Scientist: A lone cysteine sits on a strand of this site, between a helix and a stretch rich in arginine and lysine. The target is the SUI1 domain of translation machinery-associated protein 22 from Saccharomyces cerevisiae.

Its sequence is: VIIKREARTKRKFIVAISGLEVFDIDMKKLAKTFASRFATGCSVSKNAEKKEEVVIQGDVMDEVETYIHSLL

The starting design, an 88-residue minibinder, is: QNITIRKDDPDDMTIILRDPNDPDNRVWIDGEYDPDEGKGYIPIFIGPDFKITIQEIIRLLELALQQPGISDDLRRAIRDKIEELRNQ

Folding the sequences together gives this model.
């Protein structure tokens, strides 16, 4: 599982999560949980390798890591 | 569908469209003009089960242009995003 924090600007960030499919995690359900839990935007997309990733608006890297580790 | 437009300052605007039957399912448009970089950003996050067309997204952005209190630079970024979406 790879969790990346990327800056949009000096003040705004996204967090992107990939590699979840090997753990049978429902990414659509996870995206809805994150949107509600962090009161923000969250989507699921596929990269060119047809691997899904979850993208979250906000500086929530530590919170995401904690939650993901609880699922594994 | 429930539309909320939030304006934290003239260079920052958020549009939230909620599904009244599934409040965890939403469209989140987080528009920003960064004066330090001289760039606008209009990322769009669509919930995985949210059905929305490009034309409906354009309509949301046009509603934002009708709001007072956003900067001319952010308005330009929003208009550029509308044109980008129309060319899809």
């Amino acid at each position: 599982v790879i969790i990346k924090r990327e800056a949009r600007t000096k003040r705004k960030f996204i967090v992107a999560i990939s590699g979840l499919e090997v753990f049978d995690i429902d990414m659509k359900k996870l995206a809805k949980t994150f949107a509600s839990r962090f009161a923000t935007g969250c989507s699921v997309s596929k990269n060119a390798e047809k691997k899904e990733e979850v993208v979250i608006q906000g500086d929530v890297m530590d919170e995401v890591e904690t939650y993901i580790h609880s699922l594994l | 569908q429930n539309i909320t437009i939030r304006k934290d300052d003239p260079d920052d605007m958020t549009i939230i469209l909620r599904d009244p039957n599934d409040p965890d399912n939403r469209v989140w448009i987080d528009g920003e003009y960064d004066p330090d970089e001289g760039k606008g950003y209009i990322p769009i996050f669509i919930g995985p089960d949210f059905k929305i067309t490009i034309q409906e997204i354009i309509r949301l952005l046009e509603l934002a242009l009708q709001q007072p209190g956003i900067s001319d630079d952010l308005r330009r970024a929003i208009r550029d995003k509308i044109e980008e979406l129309r060319n899809q």

How is each candidate judged?

Colleague: Against the reference, meaning the best design so far. Structures and outcomes alike come from prediction, not from measured binding.

Scientist: What happens with binder aspartate 34 to glutamine and proline 48 to tyrosine?

Colleague: The calculation strongly disfavors the pair. In the reference, Asp34 on the third strand rests against target Thr9, and the loop residue Pro48 meets Lys28, Ala31 and Lys32 on the target helix. The candidate has no reliable pose, and neither change can be blamed alone.

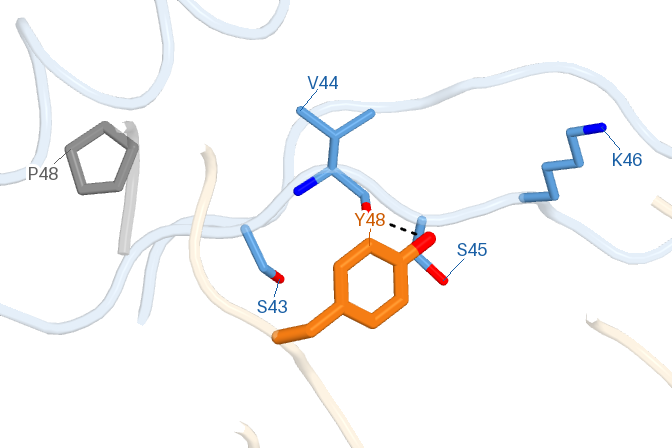
Proline 48 to tyrosine near target Ser43, Val44, Ser45 and Lys46, with the old binder laid onto the new pose, the old side chain gray, the new orange and target residues blue. The close-ups each come from a single predicted structure, whose polar contacts are dashed; only those that persist from model to model count as bonds in the text.

Scientist: And glutamate 32 to tyrosine, on the third strand?

Colleague: It is disfavored. Glu32 forms a salt bridge with target Arg8 and a hydrogen bond with Thr9. Tyrosine's placement is uncertain, but removing a negative charge beside this basic stretch plausibly hurts.

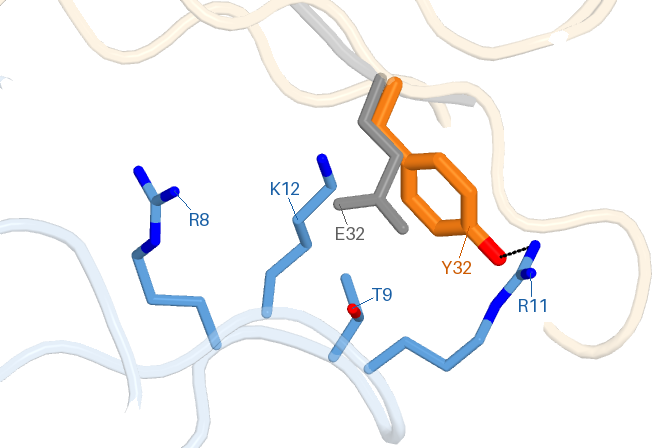
Glutamate 32 to tyrosine, with target Arg8, Thr9, Arg11 and Lys12.

Scientist: What about glycine 31 to glutamine with proline 48 to glutamate?

Colleague: This candidate is disfavored by the calculation. Gly31, on the third strand, only grazes target Lys12, while Pro48 lies against the target helix. Glycine and proline both shape a backbone, but without a dependable pose the cause stays open.

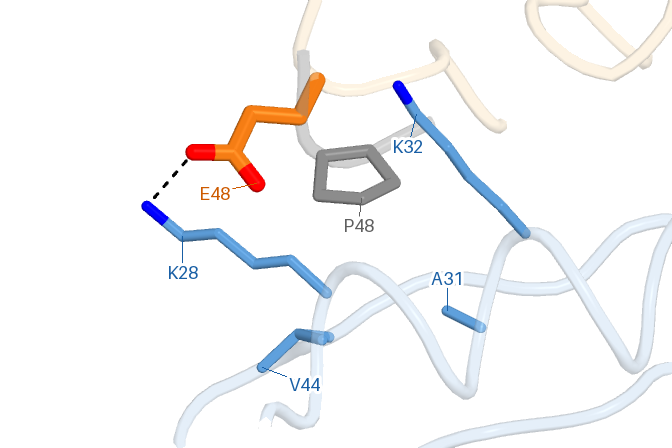
Proline 48 to glutamate, with target Lys28, Ala31, Lys32 and Val44.

Scientist: Isoleucine 46 to glutamine, on the fourth strand?

Colleague: The calculation has no real preference, so the reference stays. Either side chain merely brushes target Cys42 and Ser43. Elsewhere, binder Asp30 lets go of target Arg8, while binder Glu32 gains a salt bridge with target Lys12.

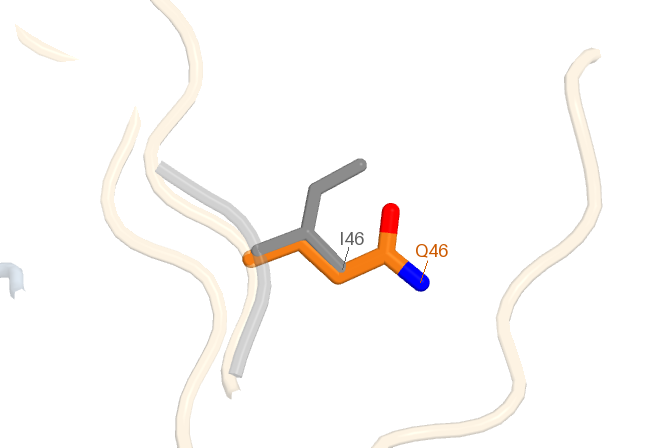
Isoleucine 46 to glutamine, with no target residue close enough to draw.

Scientist: How does aspartate 12 to tryptophan fare?

Colleague: It comes out disfavored. Binder Asp12, on the second strand, pairs its charge with target Lys12. A neutral ring cannot replace that salt bridge, and the candidate cannot be placed with confidence.

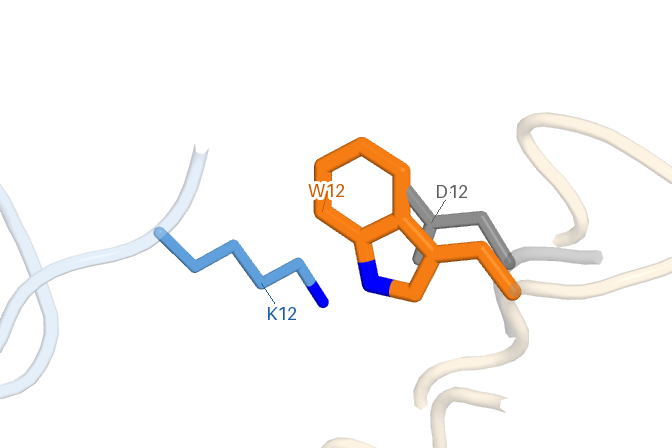
Aspartate 12 to tryptophan, with target Lys12.

Scientist: And aspartate 24 to phenylalanine, in a loop?

Colleague: The calculation disfavors it. Asp24 lies against target Lys32 and Ser36 and hydrogen-bonds to the serine. No trustworthy pose emerges, though a nonpolar ring may suit those polar neighbors poorly.

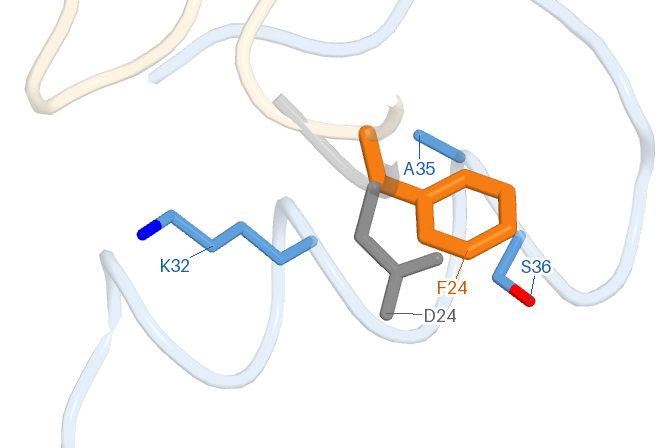
Aspartate 24 to phenylalanine, with target Lys32, Ala35 and Ser36.

Scientist: What does glutamate 32 to tryptophan do?

Colleague: It is heavily disfavored. Like tyrosine, tryptophan gives up the charge that pairs with target Arg8. Its greater bulk might explain the larger penalty, but the pose is too uncertain to tell.

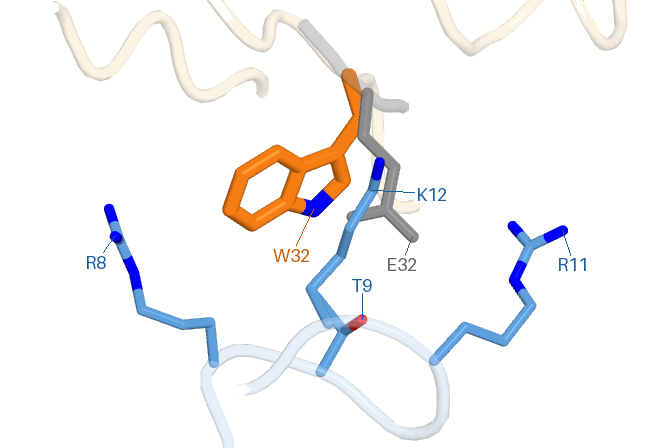
Glutamate 32 to tryptophan, with target Arg8, Thr9, Arg11 and Lys12.

Scientist: And aspartate 12 to alanine?

Colleague: Disfavored, with no settled pose. Since small and large replacements both fall behind, the missing salt bridge to target Lys12 is a likelier cause than crowding.

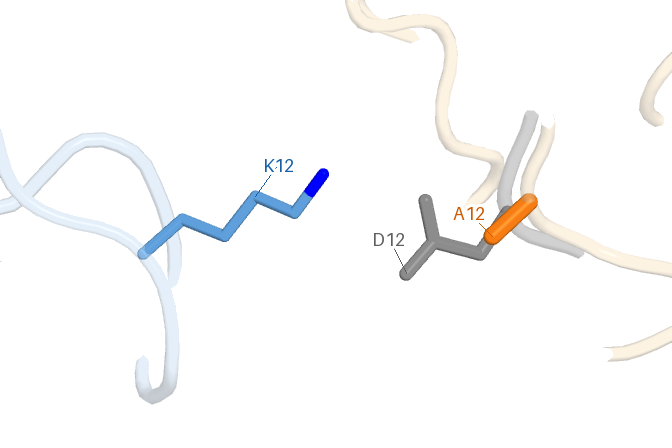
Aspartate 12 to alanine, with target Lys12.

Scientist: What about glycine 47 to leucine, in the loop after the fourth strand?

Colleague: The calculation favors it, and it becomes the reference. Glycine scarcely reaches target Cys42, whereas leucine nestles against that cysteine and the helix residues Ala31, Lys32 and Ala35. Binder Phe45 also gains contact with target Cys42 and Ser43. Covering this largely nonpolar patch seems to outweigh the lost hydrogen bond between binder Asp24 and target Ser36.

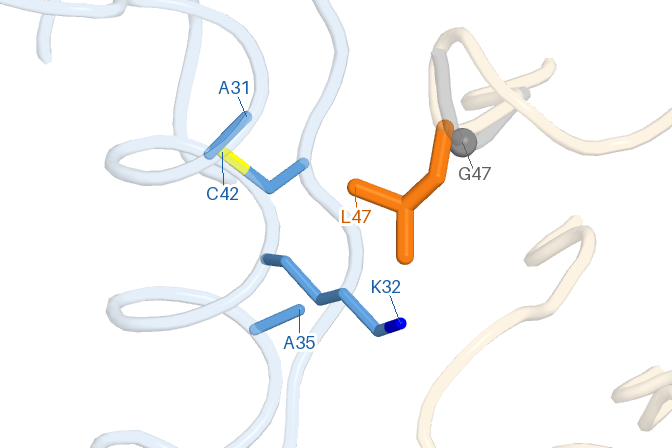
Glycine 47 to leucine, with target Ala31, Lys32, Ala35 and Cys42.

Scientist: Phenylalanine 45 to threonine together with proline 48 to valine?

Colleague: That is disfavored by a wide margin. In the reference, Phe45 on the fourth strand covers target Gly41, Cys42, Ser43 and Gln57, and Pro48 meets target Lys28 and Val44. Threonine probably cannot span the same surface, but there is no reliable pose, and losing proline may matter too.

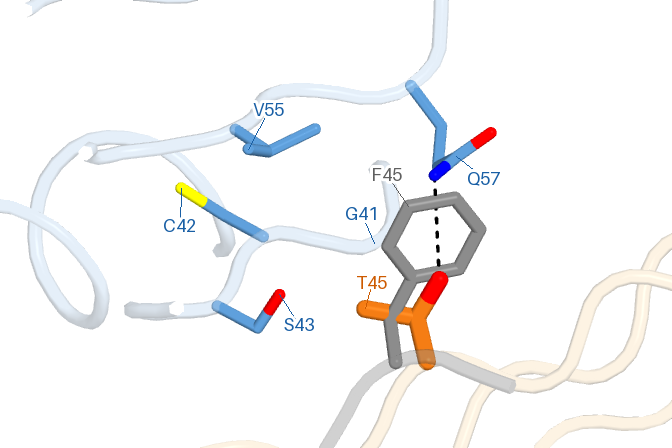
Phenylalanine 45 to threonine, with target Gly41, Cys42, Ser43, Val55 and Gln57.

Scientist: And isoleucine 54 to lysine, in the binder's first helix?

Colleague: It is probably disfavored, so isoleucine stays. Neither residue touches the target steadily. Elsewhere, binder Asp30 and Glu32 lose their salt bridges to target Arg8, while binder Asp9 and Glu32 pair with target Arg11. These indirect shifts offer no clear explanation.

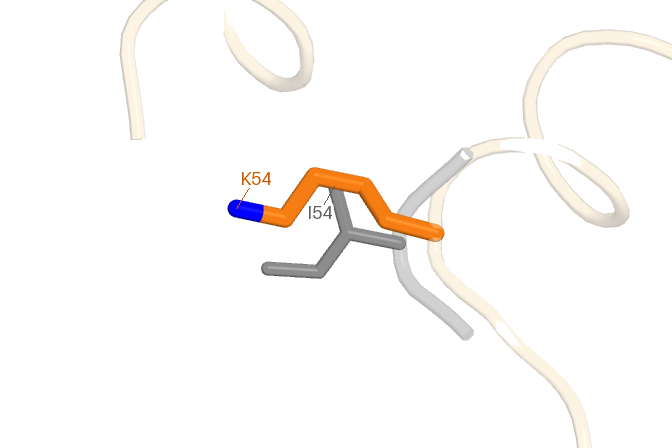
Isoleucine 54 to lysine, with no target residue close enough to draw.

Scientist: How about proline 10 to aspartate with proline 43 to aspartate?

Colleague: The pair is favored by the calculation, and both carry forward into the reference. Loop position 10 has no steady target contact before or after. On the fourth strand, Pro43 only leans on target Arg8, whereas Asp43 forms a salt bridge with it, taking over from binder Asp30 and Glu32. Binder Tyr41 also reaches that arginine, and Phe45 reaches target Val55. Asp43 looks the likelier contributor, though this candidate cannot separate the changes.

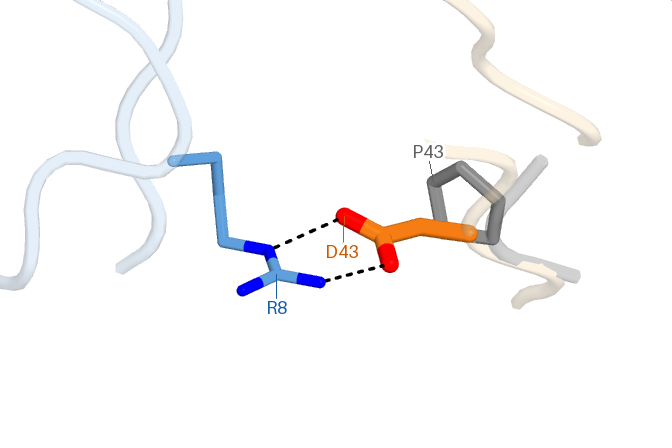
Proline 43 to aspartate, with target Arg8.

Scientist: What comes of arginine 26 to alanine with glutamate 32 to aspartate?

Colleague: It is neither favored nor disfavored, and the reference stands. Arg26, on the third strand, lies against target Ala35 and hydrogen-bonds to its backbone; alanine does neither. Asp32 keeps glutamate's contacts and adds packing against target Arg11. A loss and a gain may be cancelling.

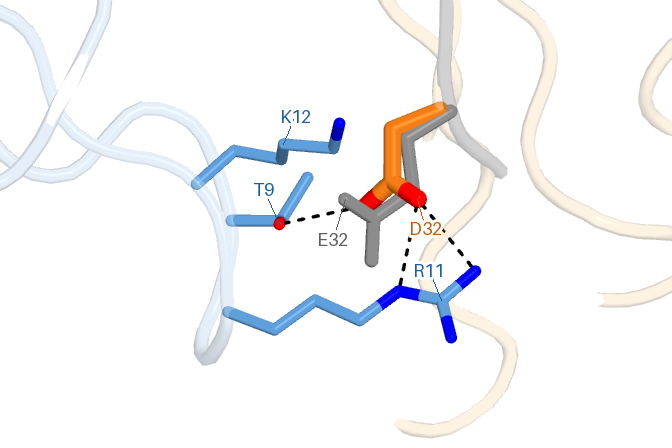
Glutamate 32 to aspartate, with target Thr9, Arg11 and Lys12.

Scientist: And arginine 26 to alanine alone?

Colleague: The calculation disfavors it. The contact with target Ala35 disappears again, and binder Tyr41 and Phe45 slip off target Arg8 and Val55, respectively. Even facing a basic site, arginine appears useful here, presumably because it can reach a backbone oxygen and donate a hydrogen bond.

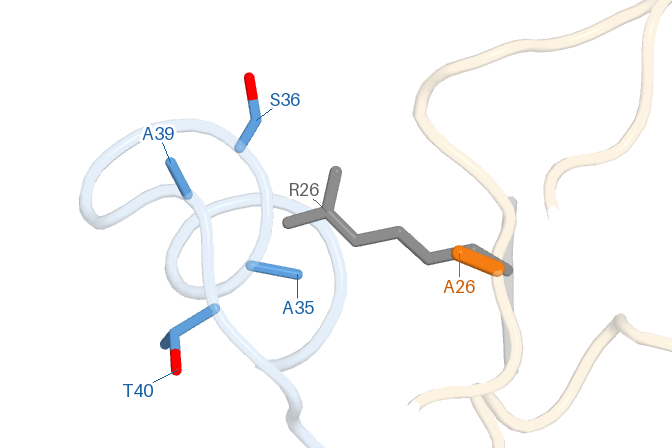
Arginine 26 to alanine, with target Ala35, Ser36, Ala39 and Thr40.

Scientist: Isoleucine 46 to tyrosine?

Colleague: It comes out about level and is not kept. Tyrosine, like isoleucine, only skims target Cys42, Ser43 and Val44, while contacts elsewhere are both gained and lost. Together with the glutamine result, this suggests the side chain contributes little to the interface.

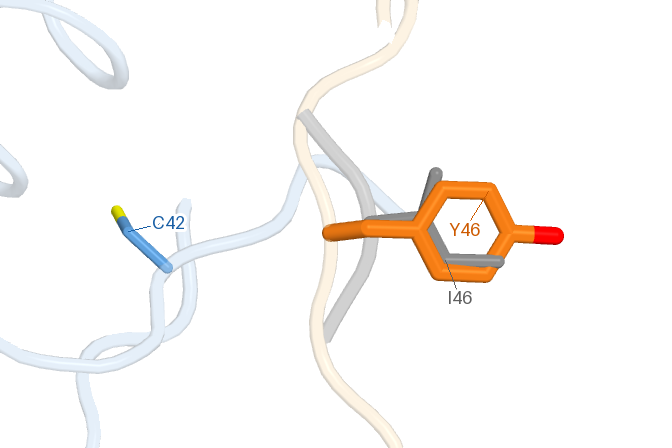
Isoleucine 46 to tyrosine, with target Cys42.

Scientist: What about aspartate 43 to proline?

Colleague: This reversal is strongly disfavored by the calculation. Proline touches target Arg8 but cannot pair with its charge. Binder Asp30 and Glu32 regain their salt bridges to that arginine, apparently without making up the difference, and binder Arg26 loses its hydrogen bond to target Ala35. Because binder Asp10 remains, this isolates the value of Asp43.

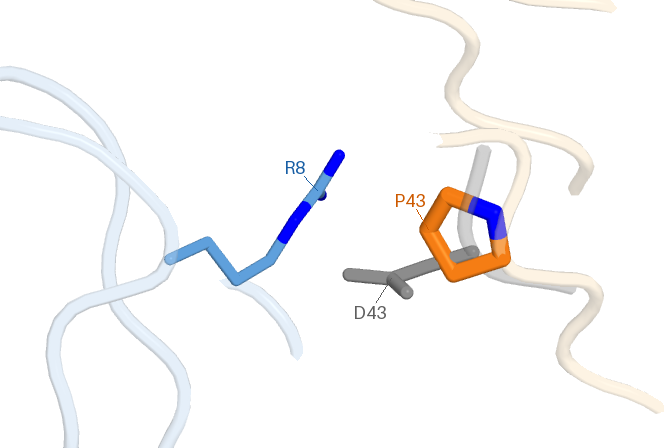
Aspartate 43 to proline, with target Arg8.

Scientist: And glutamate 32 to aspartate alone?

Colleague: It is favored and becomes the reference. The shorter acid keeps the hydrogen bond to target Thr9 and the salt bridge to Arg11, and now also nestles against that arginine. Binder Asp11 adds a backbone hydrogen bond to target Arg11. Keeping the charge on a smaller side chain seems to allow a closer fit, consistent with the poor showing of the large neutral rings.

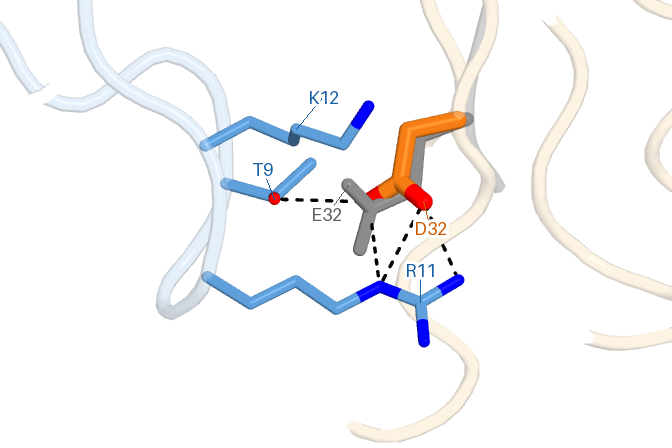
Glutamate 32 to aspartate, with target Thr9, Arg11 and Lys12.

Scientist: Tyrosine 41 to glutamate, on the fourth strand?

Colleague: The calculation rates them about equally, so tyrosine stays. Tyr41 lies against target Arg8, Thr9 and Lys12. Glutamate loses the lysine contact but gains a salt bridge with Arg8. Perhaps another acid adds little where binder Asp43 already pairs with that charge.

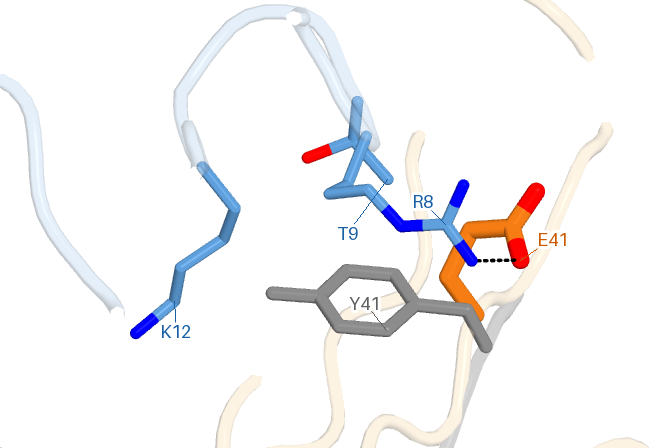
Tyrosine 41 to glutamate, with target Arg8, Thr9 and Lys12.

Scientist: And asparagine 25 to tryptophan with arginine 26 to threonine?

Colleague: Together they are disfavored. The loop residue Asn25 hardly meets target Lys32, while tryptophan spreads over target Ala35, Thr40, Gly41 and Cys42 and hydrogen-bonds to the Thr40 backbone. However, Thr26 loses arginine's hydrogen bonds to the target backbone, binder Leu47 leaves target Ala31 and Ala35, and binder Asp22 loses its salt bridge to target Lys32. The new contacts may displace more useful ones, though neither change is isolated.

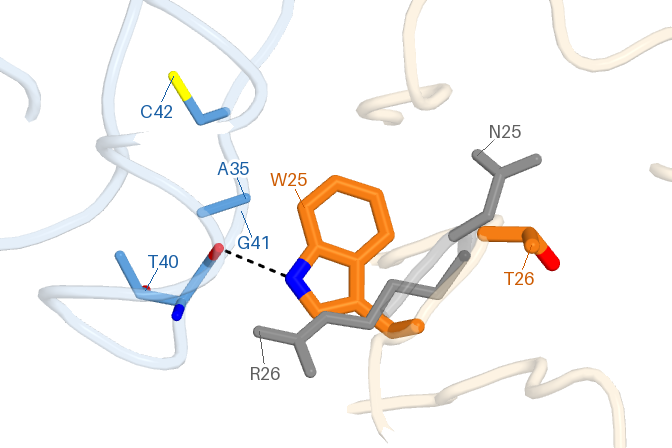
Asparagine 25 to tryptophan and arginine 26 to threonine, with the old binder laid onto the new pose beside target Ala35, Thr40, Gly41 and Cys42.

Scientist: Which design is best overall?

Colleague: The one combining glycine 47 to leucine, proline 10 to aspartate, proline 43 to aspartate and glutamate 32 to aspartate. The calculation strongly favors it over the start, and its interface is predicted with confidence.

Its sequence is: QNITIRKDDDDDMTIILRDPNDPDNRVWIDGDYDPDEGKGYIDIFILPDFKITIQEIIRLLELALQQPGISDDLRRAIRDKIEELRNQ

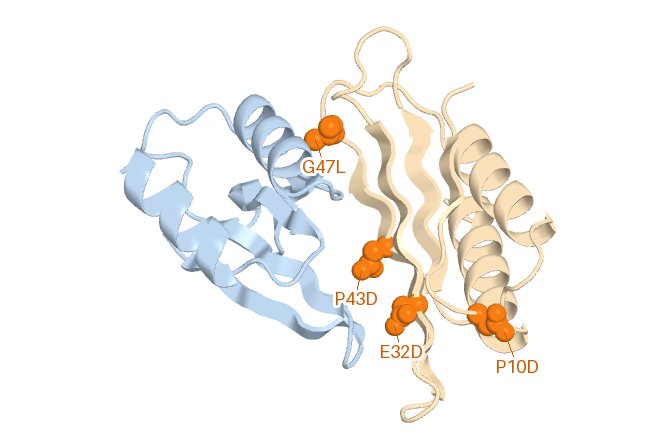
The whole final complex, with the target pale blue, the binder pale orange and the side chains that differ from the start as orange spheres.

Scientist: So what does this target want from a binder?

Colleague: The predictions favor well-placed acids along its basic stretch: binder Asp43 for target Arg8, binder Asp12 for target Lys12, and the short Asp32 for target Thr9 and Arg11. They also favor a nonpolar side chain such as Leu47 between target Cys42 and the helix, and a long hydrogen-bond donor, Arg26, reaching the target backbone at Ala35 and Thr40.

In the model, the binder's aromatic Trp28 and Phe45 cover the target from Ala39 to Ser43, and Pro48 meets target Lys28 and Val44. That evidence is weaker, since Trp28 is never changed and the others change only in pairs.

The predictions argue against making binder position 12 or 32 neutral, putting phenylalanine at 24, or shortening Arg26. The replacements at 46 and an extra acid at 41 bring no clear gain, so a new contact has to be weighed against whatever it displaces.